# Minibinder mutants against an Odoribacter splanchnicus winged helix transcriptional regulator

Target sequence: MEKIIIVEKRAVIAEEILKVVKIGNYKVEVVKTNADAFLYYDSGQTKAIVLENNYDGLYRILRRIRLEDRKTVIFVKGHPMADEEIEMALGEGADNYITHFTSRELKAYLQAWFRYAGWQVEKEYVLNRQVHLAVASQRLFLPNGSLLLSECEFRVLELLARNKGKVVAYEELIGIYWFEYNADTKTYLCKCIGRLRHILGEDSGLTITNVYKRGYMLEDLDVF

Starting binder sequence: SMSEEAEDELFALASGVVSKNFPPDSELFEEFFDRLFRLLKGEISAEELAEFINRMRRSLSGEEGERLVDELIEVFEEMGLDELAEEVREKRRQ

Predicted starting complex, target first:
């Protein structure tokens, strides 16, 4: 039931897309506007969305999708008036920008990107019975819901989760996001750890323990 | 409620003060920033953090300890944390 949504207002090309762009068992839906594409968009059931470069709505739609969804593949197609439009679309969260295509080329771009995404193998860290971290989406699932982690929160928690029950050195944690170990970057790590402790709370069954002069360790409080 | 940008500025200013006497791998450096974060989230009181700052002061020479407290008070006042600054002053008098 996962779907691919493609914006194409030209009826002849839309029909060609429906005939040619067949990828796995995805349902291909062609709509006429970016607004219609966003209306049909569902982060849990949309594998990819192909938007048109146009005057209105593109960047707002990109920002709104990426506010909560870093997994759905987003392409933009069309002829930019300037290179800055390509850079802005990619910077706002589009994964690719296609300036020239046939329906066969569009299929090929999507297949190549799905293959690349498949090489990123859906990784999950099961932290305990109630909590898991989804790597591709950078989303933490808790007993009371889920949330999208910031980049530093995700990098730090992923490293702690990968080493659950073992101390991860301060230098190692700092190195994954801030690079150099010094007073400023240690302070940024401390703030990031504080945010993660707050997110986990008391109900998660997990704690992040500071091991004096060594580093941090993610522990499952329910393991006795 | 402090914005994330204001929190970043607070932490950066405090880091410049605290690191003069407390290496980043020291227990008191770590505990200070953990408590500062918890204060901002309402998990501990201004009095509790002020008490910890007083312990940091006492762990240093008299001149260094007084400079630490002076500089932290300035940071807290600049960042609008007036209750915390006042609690630090109160603990200093004791």
């Amino acid at each position: 039931m996962e779907k691919i949504i493609i914006v194409e207002k030209r009826a002849v090309i839309a029909e060609e897309i429906l005939k040619v762009v067949k990828i796995g068992n995805y349902k291909v839906e062609v709509v006429k506007t970016n607004a219609d594409a966003f209306l049909y968009y569902d982060s849990g059931q949309t594998k990819a969305i192909v938007l048109e470069n146009n005057y209105d709505g593109l960047y707002r739609i990109l920002r709104r999708i990426r506010l909560e969804d870093r997994k759905t593949v987003i392409f933009v197609k069309g002829h930019p008036m300037a290179d800055e439009e390509i850079e802005m679309a990619l910077g706002e969260g589009a994964d690719n920008y296609i300036t020239h295509f046939t329906s066969r080329e569009l299929k090929a771009y999507l297949q190549a990107w799905f293959r690349y995404a498949g090489w990123q193998v859906e990784k999950e860290y099961v932290l305990n019975r109630q909590v898991h971290l989804a790597v591709a989406s950078q989303r933490l699932f808790l007993p009371n819901g889920s949330l999208l982690l910031s980049e530093c929160e995700f990098r730090v928690l992923e490293l702690l989760a990968r080493n659950k029950g073992k101390v991860v050195a301060y230098e190692e944690l700092i190195g994954i996001y801030w690079f150099e170990y010094n007073a400023d970057t240690k302070t940024y790590l401390c703030k990031c750890i504080g945010r993660l402790r707050h997110i986990l709370g008391e109900d998660s069954g997990l704690t992040i323990t500071n091991v004096y002069k060594r580093g941090y360790m993610l522990e499952d409080l329910d393991v006795f | 409620s402090m914005s994330e940008e204001a929190e970043d500025e607070l932490f950066a200013l405090a880091s410049g003060v605290v690191s003069k006497n407390f290496p980043p791998d020291s227990e008191l450096f770590e505990e200070f920033f953990d408590r500062l974060f918890r204060l901002l989230k309402g998990e501990i009181s201004a009095e509790e953090l002020a008490e910890f700052i007083n312990r940091m002061r006492r762990s240093l020479s008299g001149e260094e300890g007084e400079r630490l407290v002076d500089e932290l008070i300035e940071v807290f006042e600049e960042m609008g944390l007036d209750e915390l600054a006042e609690e630090v002053r109160e603990k200093r008098r004791q």

All structures and binding effects here came from computation rather than measurement.

## Helix 2 and the turn from helix 1

The first mutant, K41Y, replaced a binder lysine in helix 2 that only grazed the target's His198. With K41Y in place, the binder was predicted to outperform the starting design, and it became the baseline. Tyr41 packed against His198, as did the binder's Phe37. The ring probably offered a broader surface than the flexible lysine.

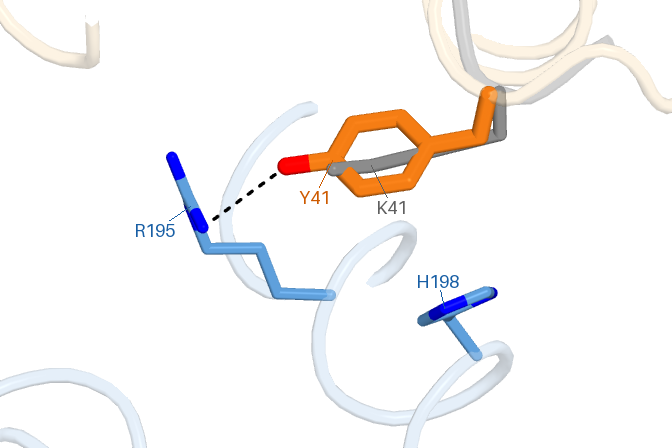
K41Y beside target Arg195 and His198, with the old side chain gray, the new one orange and target residues blue. Only one of the repeated predictions is pictured each time, with dashes for its possible hydrogen bonds; the description keeps to bonds found in a majority of the models.

E30R reversed the charge of a helix 2 glutamate that formed a salt bridge with target Lys186, hydrogen-bonded to Tyr170, Asn210 and Tyr216, and lay against Tyr212. Modelled binding moved sharply downward. No reliable pose emerged, plausibly because arginine brought bulk and positive charge next to Lys186.

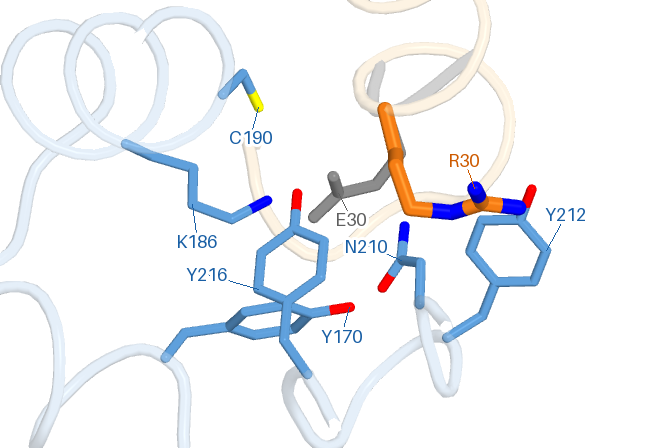
E30R laid onto the earlier pose, near target Tyr170, Lys186 and Asn210.

S15L/D25S removed a helix 1 serine hydrogen-bonded to target Asp184, Thr187 and the Ala183 backbone, and a loop aspartate paired with target Lys213. The pair was predicted to be strongly unfavorable, and its placement was uncertain. Leucine cannot replace the hydroxyl's bonds, nor serine the salt bridge, so either could have been responsible.

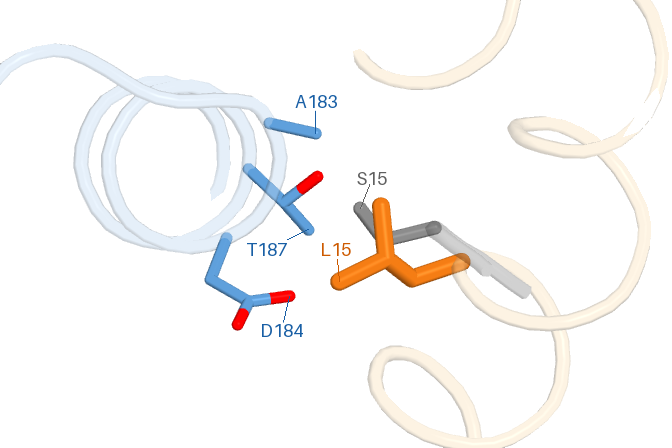
S15L near target Ala183, Asp184 and Thr187.

P24I/F29W changed a loop proline and a helix 2 phenylalanine, both resting on target Ala183 and Lys186. It rendered the binder less potent in the model. Ile24 kept a backbone hydrogen bond to Lys186 and Trp29 packed on Lys186 and Thr187, but the binder's Ser15 lost its hydrogen bonds. The larger side chains may have nudged helix 1 away.

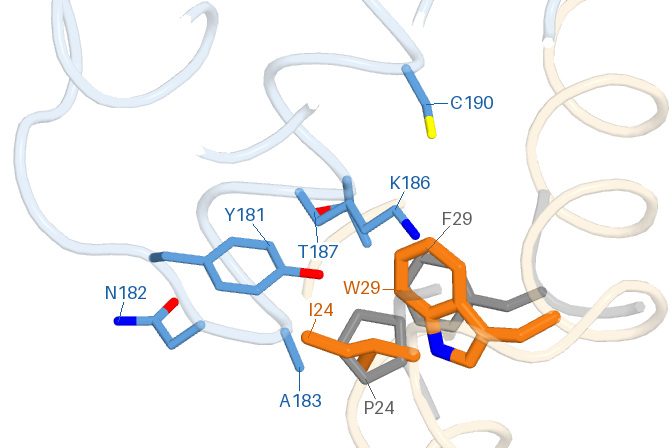
P24I/F29W near target Tyr181, Ala183, Lys186 and Thr187.

## Contacts with the target's lysines

E7L replaced a helix 1 glutamate that bridged target Lys191 and Arg195. Its computed effect on binding was strongly unfavorable. Leu7 still lay against Lys191, but both salt bridges were gone, suggesting that charge mattered more than packing here.

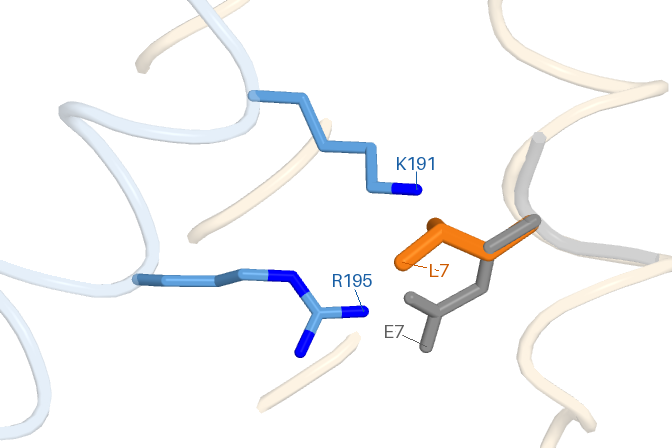
E7L beside target Lys191 and Arg195.

F29L shrank the binder's ring lying on target Ala183 and Lys186. With leucine there, the binder was predicted to fall far short of the baseline. The model could not settle on a pose. Hydrophobicity alone seemed insufficient, and phenylalanine's particular shape probably mattered.

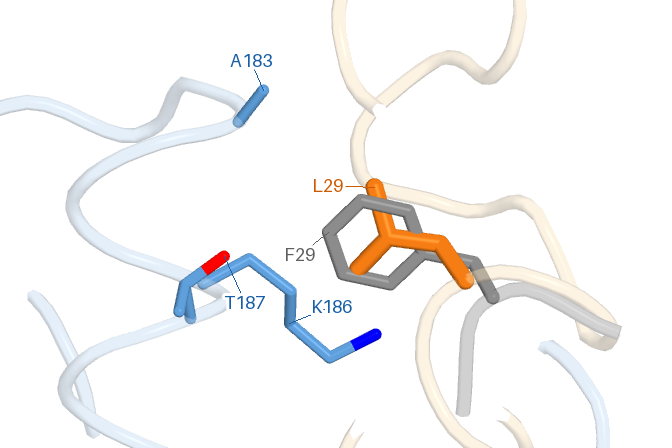
F29L near target Ala183, Lys186 and Thr187.

D25Y replaced the binder's loop aspartate paired with target Lys213. Per the model, binding dropped steeply, leaving no dependable pose. As with the earlier serine, the negative charge was gone, which may have cost the salt bridge or disturbed the loop's shape.

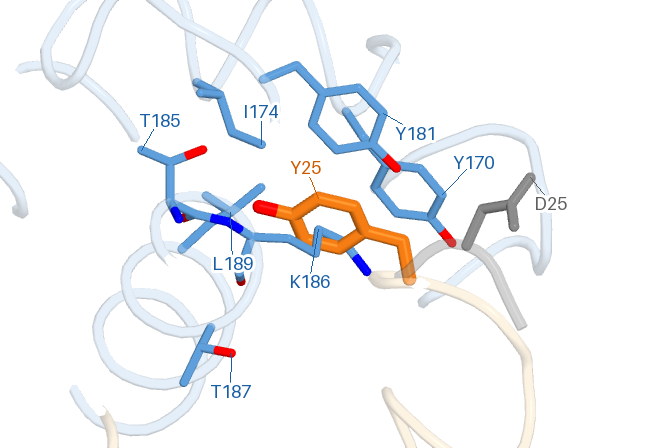
D25Y laid onto the earlier pose, near target Tyr170, Tyr181 and Lys186.

## The acidic stretch of helix 2

M2L/E31D changed an N-terminal methionine with no lasting target contact and a helix 2 glutamate that hydrogen-bonded to and packed on target Tyr212. The pair was favorable for predicted binding and became the baseline. Asp31 kept both interactions and Leu2 stayed out of the interface, so the contacts did not explain the gain.

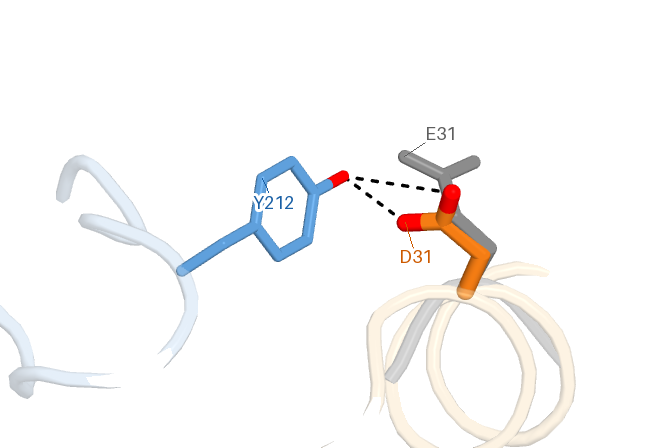
E31D beside target Tyr212.

E27D/D31R altered two binder acids lying against target Tyr212. It left the binder about equally potent in the model and was not kept. Asp27 still touched Tyr212, whereas Arg31 lost contact, and the binder's Glu30 traded target Lys186 for Arg197. The contact at position 31 appeared dispensable, at least in this combination.

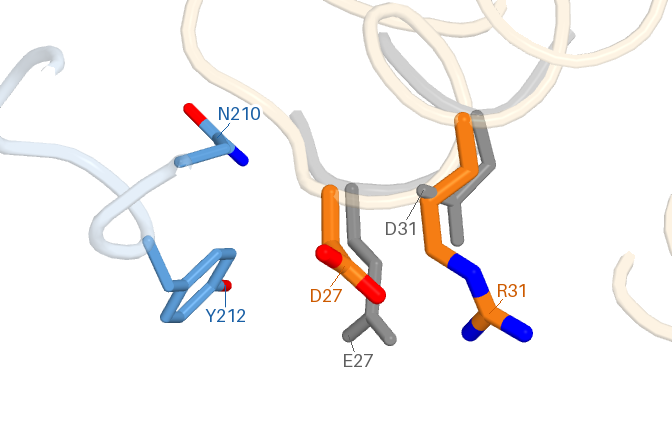
E27D/D31R near target Asn210 and Tyr212.

F29Y/F37H made two helix 2 rings more polar: Phe29, on target Ala183 and Lys186, and Phe37, on target Gly194, Arg195 and His198. The computed effect was heavily unfavorable, with no trustworthy pose. Burying polar groups without partners could have been costly at either site.

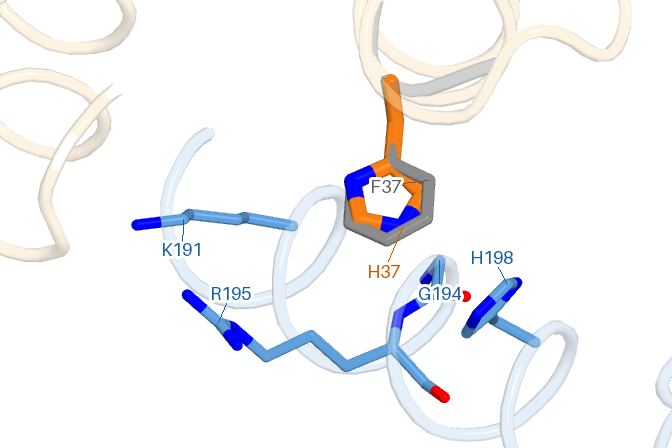
F37H laid onto the earlier pose, near target Lys191, Gly194, Arg195 and His198.

E30D shortened the binder's acid that bonded to target Tyr170, Lys186 and Asn210. With E30D in place, the binder roughly matched the baseline in predicted binding, and the baseline stood. Asp30 kept the salt bridge and both hydrogen bonds, so the carboxylate seemed to matter more than its reach.

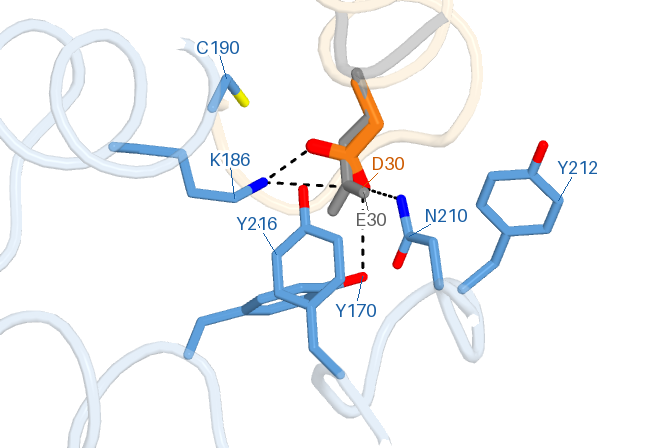
E30D near target Tyr170, Lys186 and Asn210.

D8E/E30Y lengthened a helix 1 aspartate paired with target Lys191 and replaced the acid facing target Lys186. Modelled binding moved far downward, and the pose was unresolved. Losing the carboxylate at position 30 was the likelier cause, given the arginine result, although D8E was not tested alone.

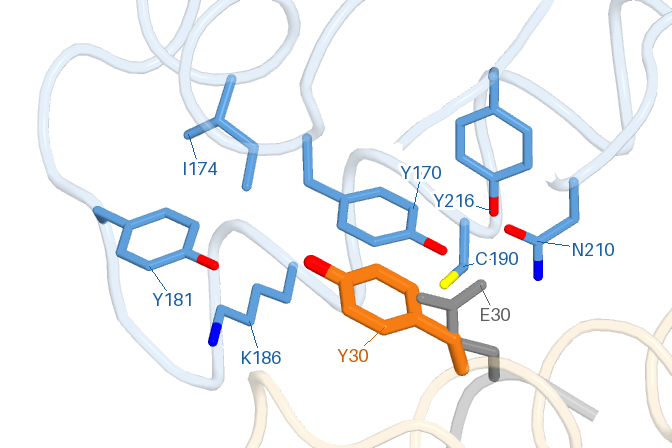
E30Y near target Tyr170, Lys186 and Asn210.

## The hydrophobic face and its edges

F11G/E43W removed a helix 1 ring covering target Thr187 and Lys191 and replaced a loop glutamate hydrogen-bonded to target His198. The pair was predicted to be very unfavorable. Trp43 reached target Arg197, Gly201 and Glu202, but Gly11 hardly met Thr187, and the binder's Ser15 lost its hold on Ala183 and Thr187. The new edge packing probably could not offset a central gap.

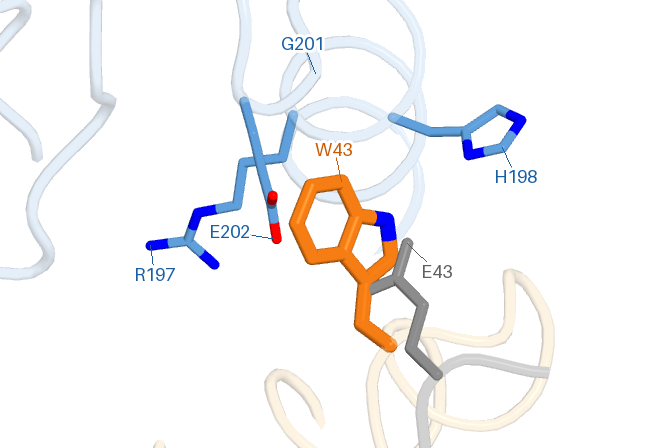
E43W near target Arg197, His198, Gly201 and Glu202.

E30D/F37M again shortened the acid facing target Lys186 and replaced the ring on target Gly194, Arg195 and His198. It rendered the binder much more potent in the model and became the baseline. Asp30 retained its polar bonds, Met37 lay along Lys191, Gly194 and Arg195, and the binder's Tyr41 added packing on Arg195. Because E30D alone had been neutral, the gain probably came from F37M or from the combination. Flexible methionine may have fitted this surface better than a rigid ring.

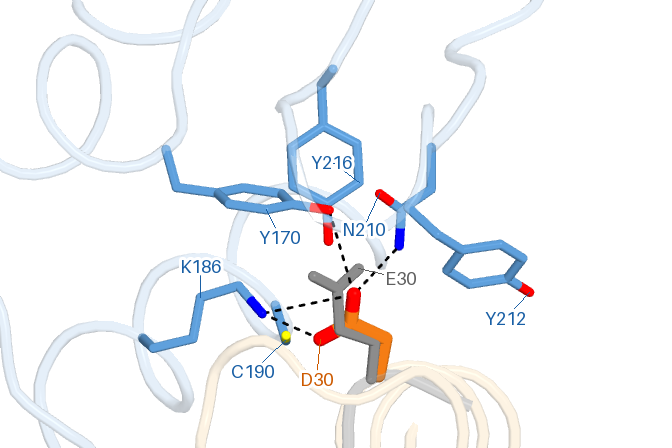
E30D near target Tyr170, Lys186, Cys190 and Asn210.

F29M/F33W changed two helix 2 rings, Phe29 on target Lys186 and Thr187, and Phe33 on target Thr187 and Cys190. Its computed effect was severely unfavorable. Met29 made no stable contact, Trp33 touched the same residues as its predecessor, and the binder's Ser15 lost bonds to target Ala183 and Asp184. Lost packing at 29 or crowding at 33 could have shifted the fit.

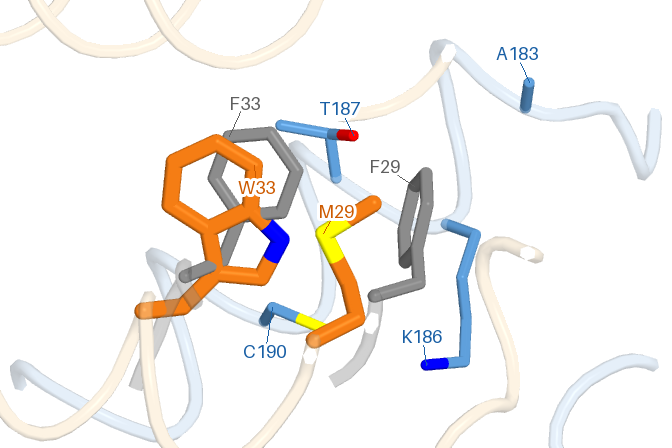
F29M/F33W near target Ala183, Lys186, Thr187 and Cys190.

E4Y/D8F replaced two helix 1 acids, paired with target Arg195 and Lys191 respectively. With both rings in place, the binder was predicted to underperform the baseline by a wide margin. Phe8 packed on target Tyr188, Tyr4 found no steady partner, and the binder's Glu7 also lost its bridge to Arg195. This basic patch again appeared to prefer negative charge.

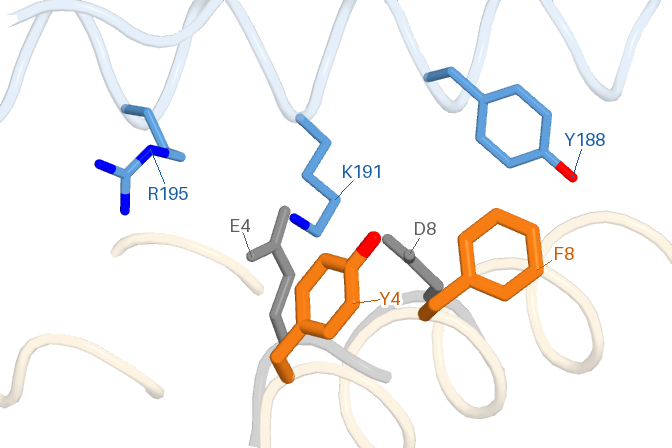
E4Y/D8F near target Tyr188, Lys191 and Arg195.

F11V/E43D shrank the binder's ring on target Thr187 and Lys191 and shortened its acid bonded to target His198. Per the model, binding fell sharply. Val11 reached only Thr187 and Asp43 merely brushed His198, so both were probably too short, though their effects could not be separated.

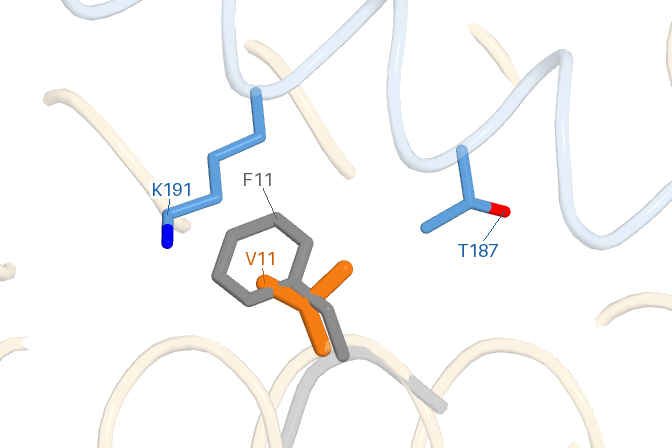
F11V beside target Thr187 and Lys191.

S26D/F33L changed a loop serine with no regular target contact and the ring on target Thr187 and Cys190. The pair was unfavorable for predicted binding. Asp26 scarcely touched target Lys213. Leu33 kept the ring's partners, but the binder's Ser15 lost bonds to Ala183 and Asp184, and Glu4 its bridge to Arg195. The smaller core residue may have altered how helix 1 sat.

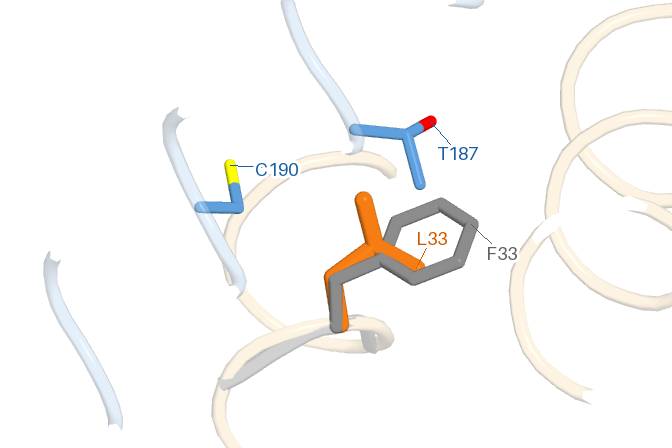
F33L beside target Thr187 and Cys190.

## What the target wants from a binder

The best design carried M2L/E30D/E31D/F37M/K41Y. It was predicted to bind far better than the starting design, with a confidently modelled interface.

Final binder sequence: SLSEEAEDELFALASGVVSKNFPPDSELFDDFFDRLMRLLYGEISAEELAEFINRMRRSLSGEEGERLVDELIEVFEEMGLDELAEEVREKRRQ

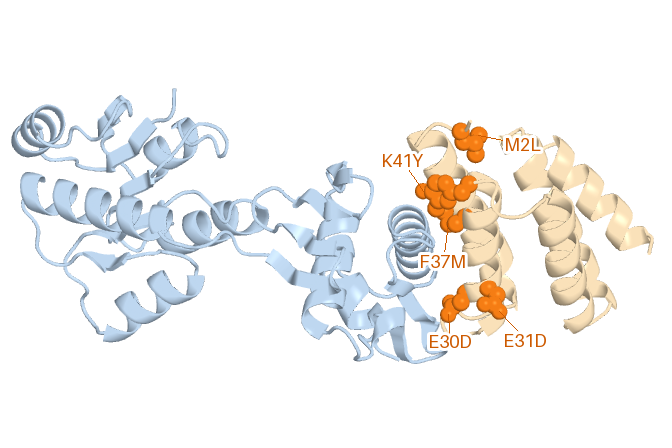
The final complex, with the target pale blue, the binder pale orange and side chains that differ from the start as orange spheres.

The predictions favored a hydrophobic center on the target helix running from Ala183 to His198. Binder Phe11, Phe29 and Phe33 covered target Lys186, Thr187, Cys190 and Lys191, while flexible Met37 and aromatic Tyr41 extended the packing to Gly194, Arg195 and His198. Every mutant that replaced one of those three phenylalanines fared worse, although only F29L tested such a change alone.

Around that center, the predictions favored acids: binder Glu4, Glu7 and Asp8 facing target Lys191 and Arg195, aspartate or glutamate at 30 facing Lys186, and Asp25 in the loop near Lys213. Asp34, never varied, paired with target Arg197, and Glu43 reached His198. Binder Ser15 supplied a small hydroxyl for target Ala183, Asp184 and Thr187, and its bonds were often lost in weaker mutants. Positions 27 and 31 looked more tolerant.

The changes to avoid, by these predictions, were swapping the key acids for hydrophobic or positive side chains, resizing the three central rings, and crowding Ser15.